Tuning a minibinder against an HPt domain-containing protein

The target is an HPt domain-containing protein from Erysipelotrichales.

Target sequence: MMNVKECYEMFGGNYEEIMRLLMTEARVIKYLLKFRKDTCMQELTKALKEERYEDAFRYAHTLKGVSTNLMMERLVVSSCELTEALRHNETDVEDLYNNVKEDYDLIIEAIRCLEEE

Starting binder: QHYDFSRQQALDIVREEVKEKDPQLAKRLPFLDTDALVALANAVVAGKKREYIMAKIRTFLHLGKQ

Co-folded model of the target and the binder:
């Protein structure tokens, strides 16, 4: 059975800090579900495929901000690295994007396991 | 220490913290749900920096869009 603490451990987040901010697991679950519904990752993927690099920068920067707010520390690191590459007009970013996608997919999988419990 | 502010108390605390620096952001605070406002108000009274508070406001506003 997966709980909120195990969910954060699975995706490399800081459970103690998110509980300090939101105080209850119910509130943490609420914002994790809002994260799952957020389209920023899909828009980032689309922007990169379409070579819209200014939009990709904006979406990566937003994802960094959201992950920071929700204490998703692995995603903070990978999204920061992609954001900085895009800020400096680097376009050969496939490996950086793959790191973001891996960290994002861990979060989505953790949320799925949390909902089944 | 965590304080159980009412929605209006939390709104007032967060607005006072940010209104001089970013009045447009302050105008959007009523769009946040009560849980977000209470979390932010507690961060303000705990002494978190204004930039931290403002960044969290923007993220909570983003996550609140459907």
């Amino acid at each position: 059975m997966m709980n909120v603490k195990e969910c954060y451990e699975m995706f490399g987040g800081n459970y103690e800090e998110i509980m300090r901010l939101l105080m209850t697991e119910a509130r943490v679950i609420k914002y994790l579900l809002k994260f799952r519904k957020d389209t920023c990752m899909q828009e980032l993927t689309k922007a990169l495929k379409e070579e819209r690099y200014e939009d990709a920068f904006r979406y990566a920067h937003t994802l960094k901000g959201v992950s920071t707010n929700l204490m998703m520390e692995r995603l903070v690191v990978s999204s920061c690295e992609l954001t900085e590459a895009l800020r400096h007009n680097e376009t050969d970013v496939e490996d950086l994007y793959n790191n973001v996608k891996e960290d994002y997919d861990l979060i989505i999988e953790a949320i799925r396991c949390l909902e089944e419990e | 220490q965590h304080y159980d502010f009412s929605r209006q108390q939390a709104l007032d605390i967060v607005r006072e913290e940010v209104k001089e620096k970013d009045p447009q952001l302050a105008k959007r605070l009523p769009f946040l749900d009560t849980d977000a406002l209470v979390a932010l108000a507690n961060a303000v009274v705990a002494g978190k920096k204004r930039e931290y508070i403002m960044a969290k406001i923007r993220t909570f506003l983003h996550l609140g869009k459907q």

Every structure described here, and every gain, loss or neutral effect, is a computational estimate rather than a measurement.

1. The starting binder is the first template, meaning the best design so far, on which each candidate is built. D33→S replaces a loop aspartate that forms a salt bridge with target K30 and a hydrogen bond with target Y31. When you put it into the binder, predicted affinity falls sharply. No reliable binding pose emerges, plausibly because serine lacks both the charge and the reach of aspartate.

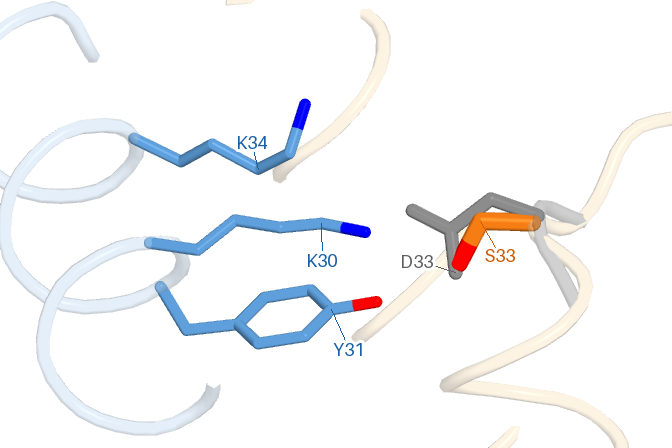
D33→S overlaid on the template's pose, with the old side chain gray, the new one orange, and target K30, Y31 and K34 blue. Only one of the repeated predictions is pictured each time, with dashes for its possible hydrogen bonds; the discussion ignores those that don't recur across predictions.

2. The binder's H2, in a loop, rests against target M23. With H2→K, the binder may well bind less avidly, the prediction suggests. Lysine only grazes M23, and its flexible chain probably offers methionine a poorer surface than the flat histidine ring.

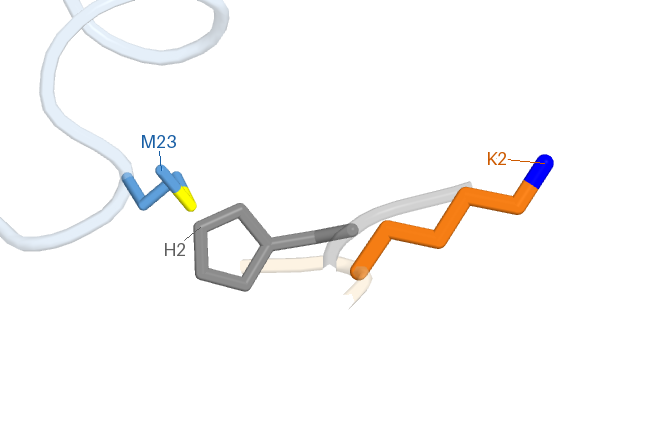
H2→K beside target M23.

3. D33→T returns to the loop aspartate that pairs with target K30 and Y31. Where this replacement is made, computed affinity drops steeply. The binder has no convincing placement, suggesting that a neutral hydroxyl cannot stand in for the carboxylate.

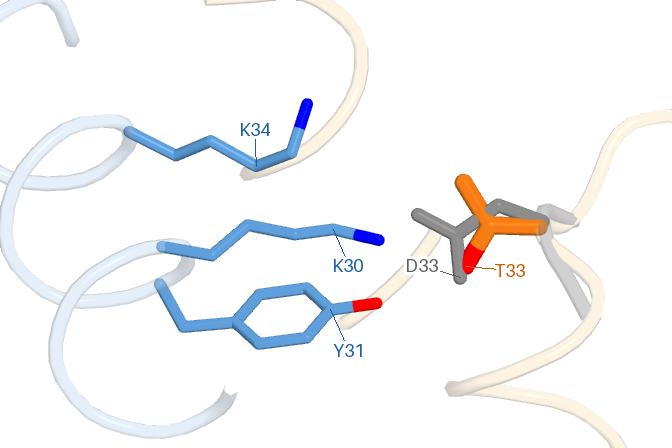
D33→T on the template's pose, with target K30, Y31 and K34.

4. F60→I replaces an aromatic ring in the binder's helix 4 that lies against target L22 and Y31. Predicted binding strength for this variant seems far lower than for the template. The pose becomes uncertain. Isoleucine is hydrophobic too, but its short, branched shape probably cannot cover the same patch.

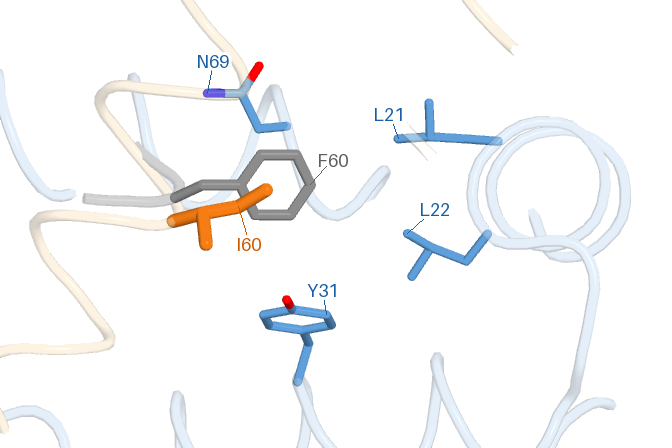
F60→I among target L21, L22, Y31 and N69.

5. The binder's D35, in helix 3, leans on target R27 and forms salt bridges with both R27 and K30. When you put D35→E into the binder, modelled affinity falls a long way. No dependable complex is found. Since the charge is kept, the extra methylene may push the carboxylate out of register with its partners.

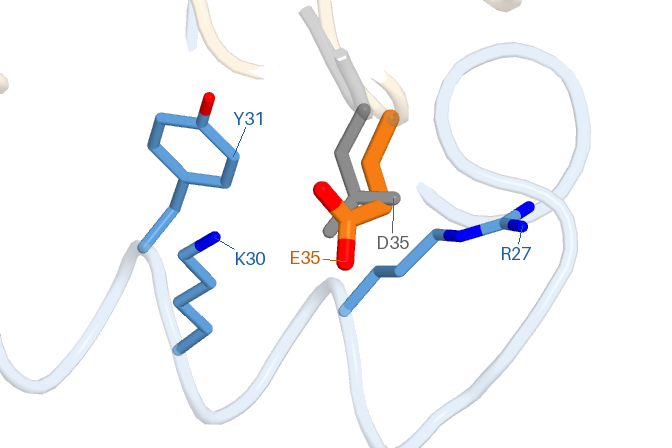
D35→E facing target R27, K30 and Y31.

6. F60→L again replaces the ring that meets target L22 and Y31. With it, the binder is expected to bind far less avidly. Its position on the target is unresolved. Two differently branched aliphatic residues now fare alike, which points to a need for phenylalanine's size or flat face.

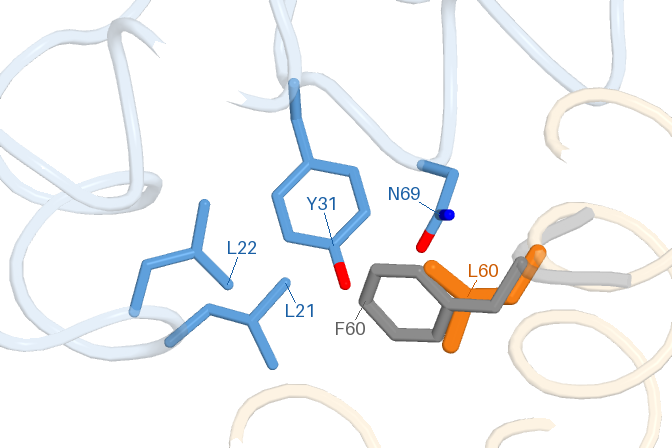
F60→L on the template's pose, with target L21, L22, Y31 and N69.

7. The binder's G64, in helix 4, makes no lasting contact with the target. Where G64→R is made, predicted affinity plunges. There is no trustworthy pose, and the glycine's contacts offer no explanation. Crowding or repulsion near target K34 is one possibility.

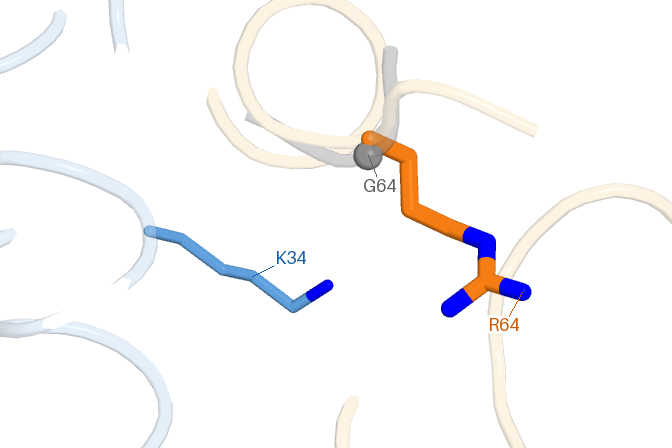
G64→R on the template's pose, near target K34.

8. A36→L enlarges a residue in the binder's helix 3 that only brushes target Y31. Computed binding strength seems lower than for the template. The candidate finds no clear docking arrangement, perhaps because there is little room for leucine.

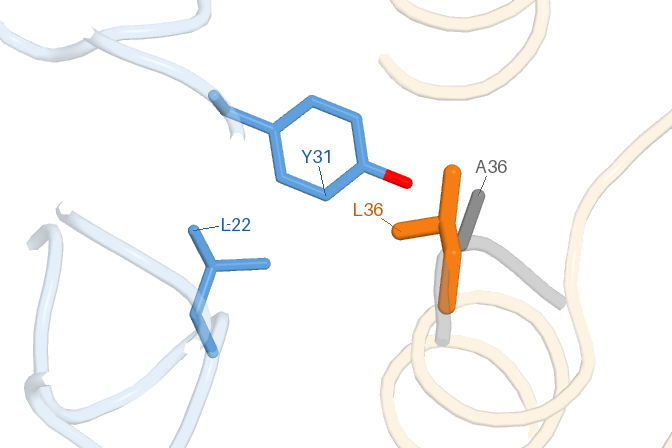
A36→L beside target L22 and Y31.

9. The binder's L63, in helix 4, nestles against target K34, V66 and L70. When you put L63→A into the binder, predicted affinity falls heavily. The complex is no longer well defined. A lone methyl group probably leaves empty much of the nonpolar space that leucine fills.

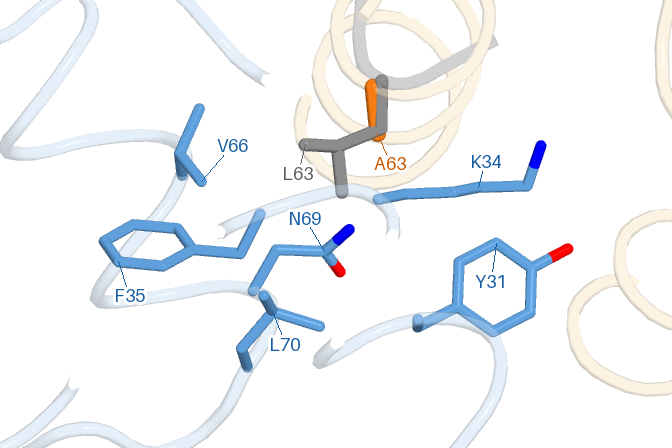
L63→A on the template's pose, with target residues including K34, V66 and L70.

10. A36→H revisits the helix 3 alanine at the edge of target Y31. With this replacement, the modelled binder may well bind far less avidly. No firm pose results, and a bulky polar ring is presumably hard to accommodate here.

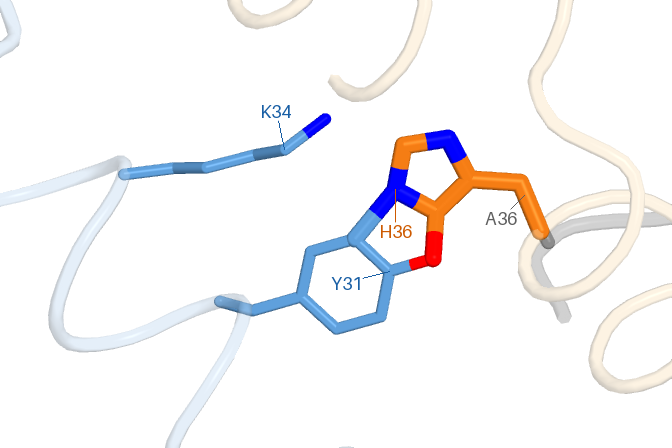
A36→H near target Y31 and K34.

11. A36→S adds just a hydroxyl to the same alanine, in glancing contact with target Y31. Where it is made, computed affinity slips badly. The placement is again unreliable, so bulk cannot be the whole story. Both polar replacements fare worse than leucine, suggesting that the site suits a small, nonpolar, helix-favoring residue.

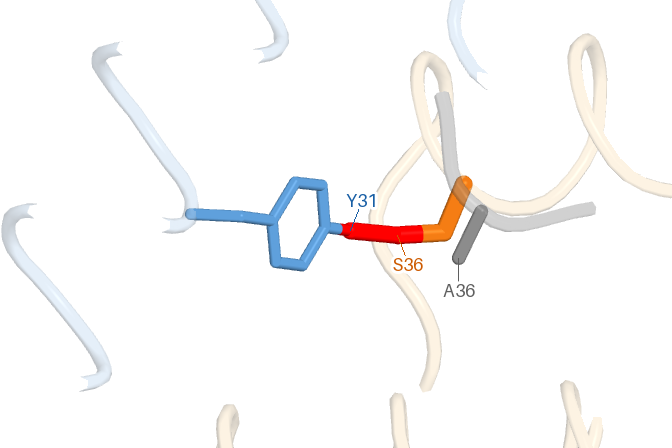
A36→S next to target Y31.

12. D33→V puts a nonpolar side chain in place of the aspartate bonded to target K30 and Y31. Predicted binding strength seems far below the template's. The binder cannot be placed with any certainty. Serine, threonine and valine all lack the carboxylate, making its loss the likeliest common cause.

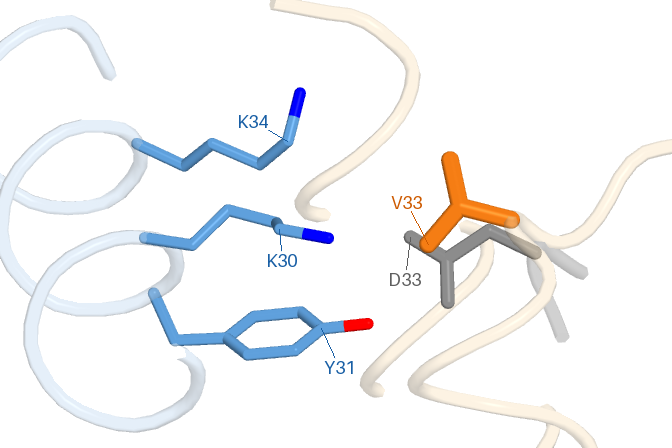
D33→V with target K30, Y31 and K34.

13. The binder's C-terminal Q66, in a loop, just reaches target K34. When you put Q66→I into the binder, modelled affinity falls. Yet isoleucine settles against target K34, K37 and D38, so added contact does not account for the result. Covering charged groups with hydrocarbon may cost more than the packing repays.

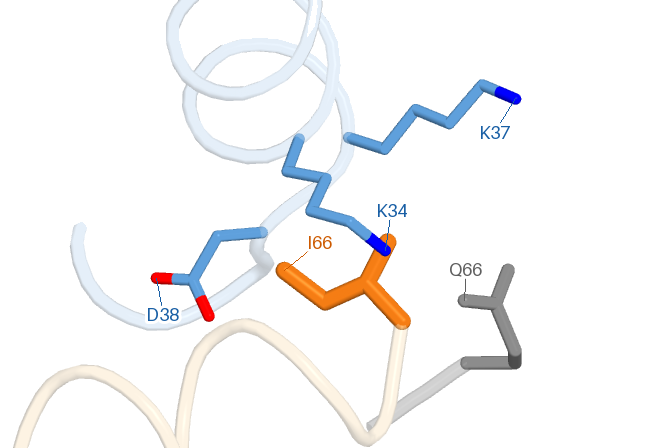
Q66→I alongside target K34, K37 and D38.

14. The binder's A39, in helix 3, sits against target L21. With A39→R, the binder is predicted to bind much less avidly. No credible pose remains, probably because a long, charged side chain does not fit a close nonpolar contact. The starting design is still the template.

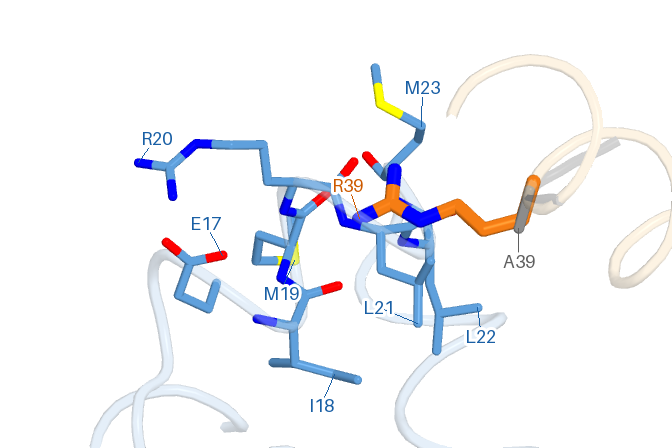
A39→R on the template's pose, with target E17 through M23.

15. The binder's A55, in helix 4, has no steady partner on the target. Where A55→S is made, predicted affinity climbs steeply, and this candidate becomes the template. S55 hydrogen-bonds to target N69 through both backbone and side chain. Elsewhere, binder T59 gains a hydrogen bond to N69, and binder L63 and Q66 pick up packing against target D38 and K37 respectively, while binder K56 loses its bond to the N69 backbone. An asparagine amide can both donate and accept hydrogen bonds, so the gain plausibly comes from a fuller network around it.

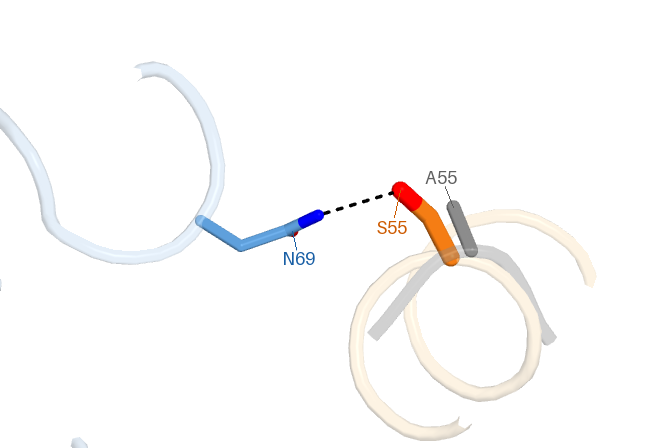
A55→S beside target N69.

16. In the new template, which carries S55, binder D35 both touches and forms salt bridges with target R27 and K30. Computed binding strength for the D35→W variant seems far lower than for the template. Its pose is uncertain. Tryptophan removes the negative charge and probably crowds the two basic residues as well.

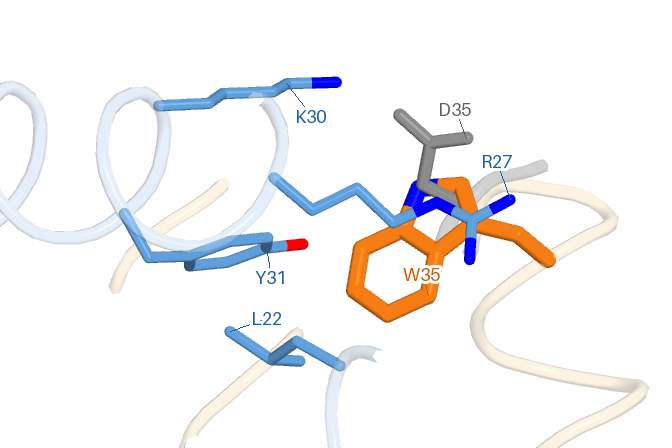
D35→W among target L22, R27, K30 and Y31.

17. D35→A trims the same aspartate that bridges target R27 and K30. When you put it into the binder, predicted affinity falls sharply. A35 still touches R27, but both salt bridges are gone. Binder L63 gains contact with target Y31, and binder H62 loses contact with target V66. Taken with glutamate and tryptophan, this suggests that the position needs a negative charge at aspartate's particular reach.

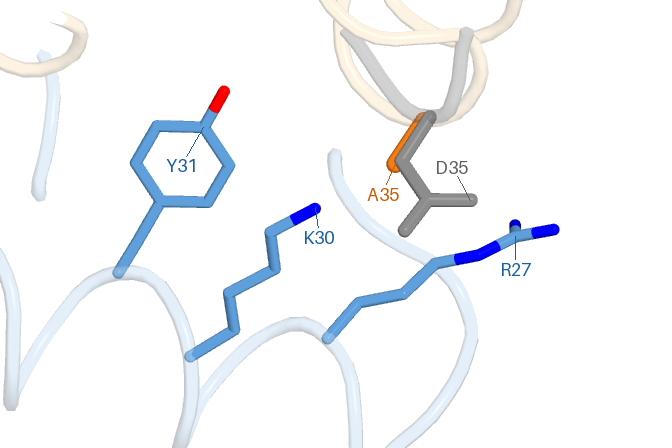
D35→A facing target R27, K30 and Y31.

18. The binder's K56, in helix 4, lies along target L21 and N69 and hydrogen-bonds to N69. With K56→V, the modelled binder may well bind more avidly, and the replacement joins S55 in the template. Valine keeps both packing contacts without the hydrogen bond. Binder N42 now meets target M23, while binder D35 and Q66 lose their packing against target K30 and K37 respectively. A compact nonpolar group may suit L21 better than a flexible, charged one, especially with S55 and T59 already bonding to N69.

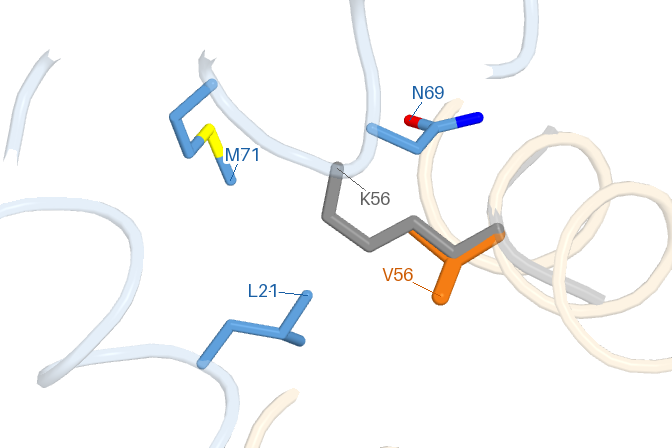
K56→V with target L21, N69 and M71.

19. The binder's Y52, in helix 4, only skims target L21 and M71. Where Y52→K is made, predicted affinity is roughly preserved, and the template keeps its tyrosine. K52 hydrogen-bonds to target N69, and binder Q66 regains contact with target K37. However, binder D33 loses its bond to target Y31, and binder H62 its packing against target V66. These gains and losses may simply cancel.

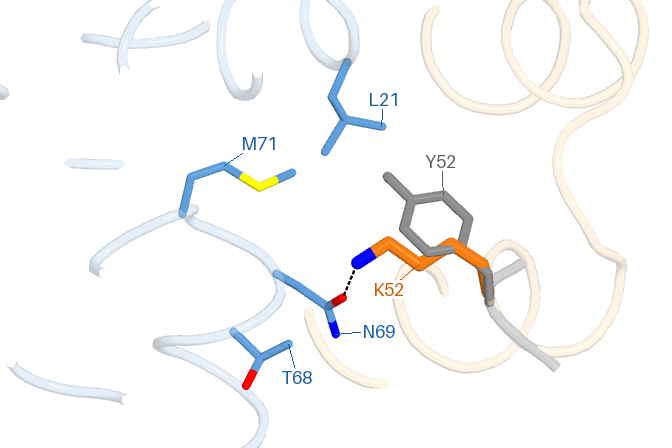
Y52→K near target L21, T68, N69 and M71.

The best design overall is candidate 18, which carries A55→S and K56→V and is predicted to bind far more strongly than the starting binder.

Final sequence: QHYDFSRQQALDIVREEVKEKDPQLAKRLPFLDTDALVALANAVVAGKKREYIMSVIRTFLHLGKQ

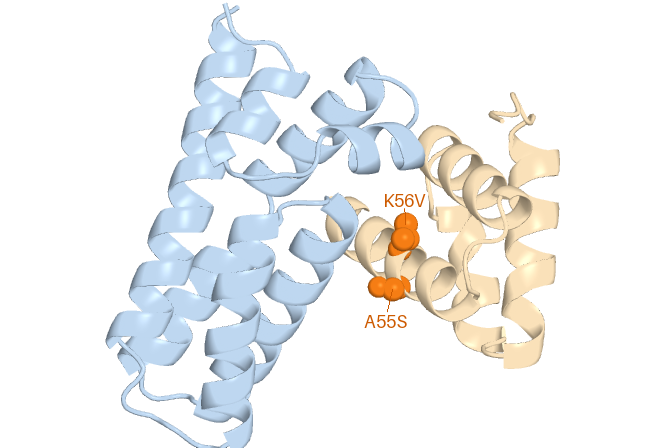
The final complex, with the target pale blue, the binder pale orange, and the side chains changed by A55→S and K56→V as orange spheres.

The predictions favor a binder that meets the target's basic R27 and K30 with aspartates at positions 33 and 35. Along helix 4, they favor aromatic F60 against target L21, L22 and Y31, and a full-sized hydrophobic L63 against target V66 and L70. Both improvements lie around target N69, where the binder's small hydroxyl residues S55 and T59 supply hydrogen bonds and V56 supplies nonpolar packing that extends to target L21. Binder H2 is preferred over lysine beside target M23. Binder N42 also touches M23, and binder H62 hydrogen-bonds to target D38, but neither is varied, so their preferences remain open.

The predictions argue against neutralizing either aspartate, lengthening D35, exchanging F60 for an aliphatic residue, shrinking L63, or placing isoleucine at the C terminus. They also favor leaving the binder's A36, A39 and G64 as they are: a small residue with little or no contact is not necessarily free to change.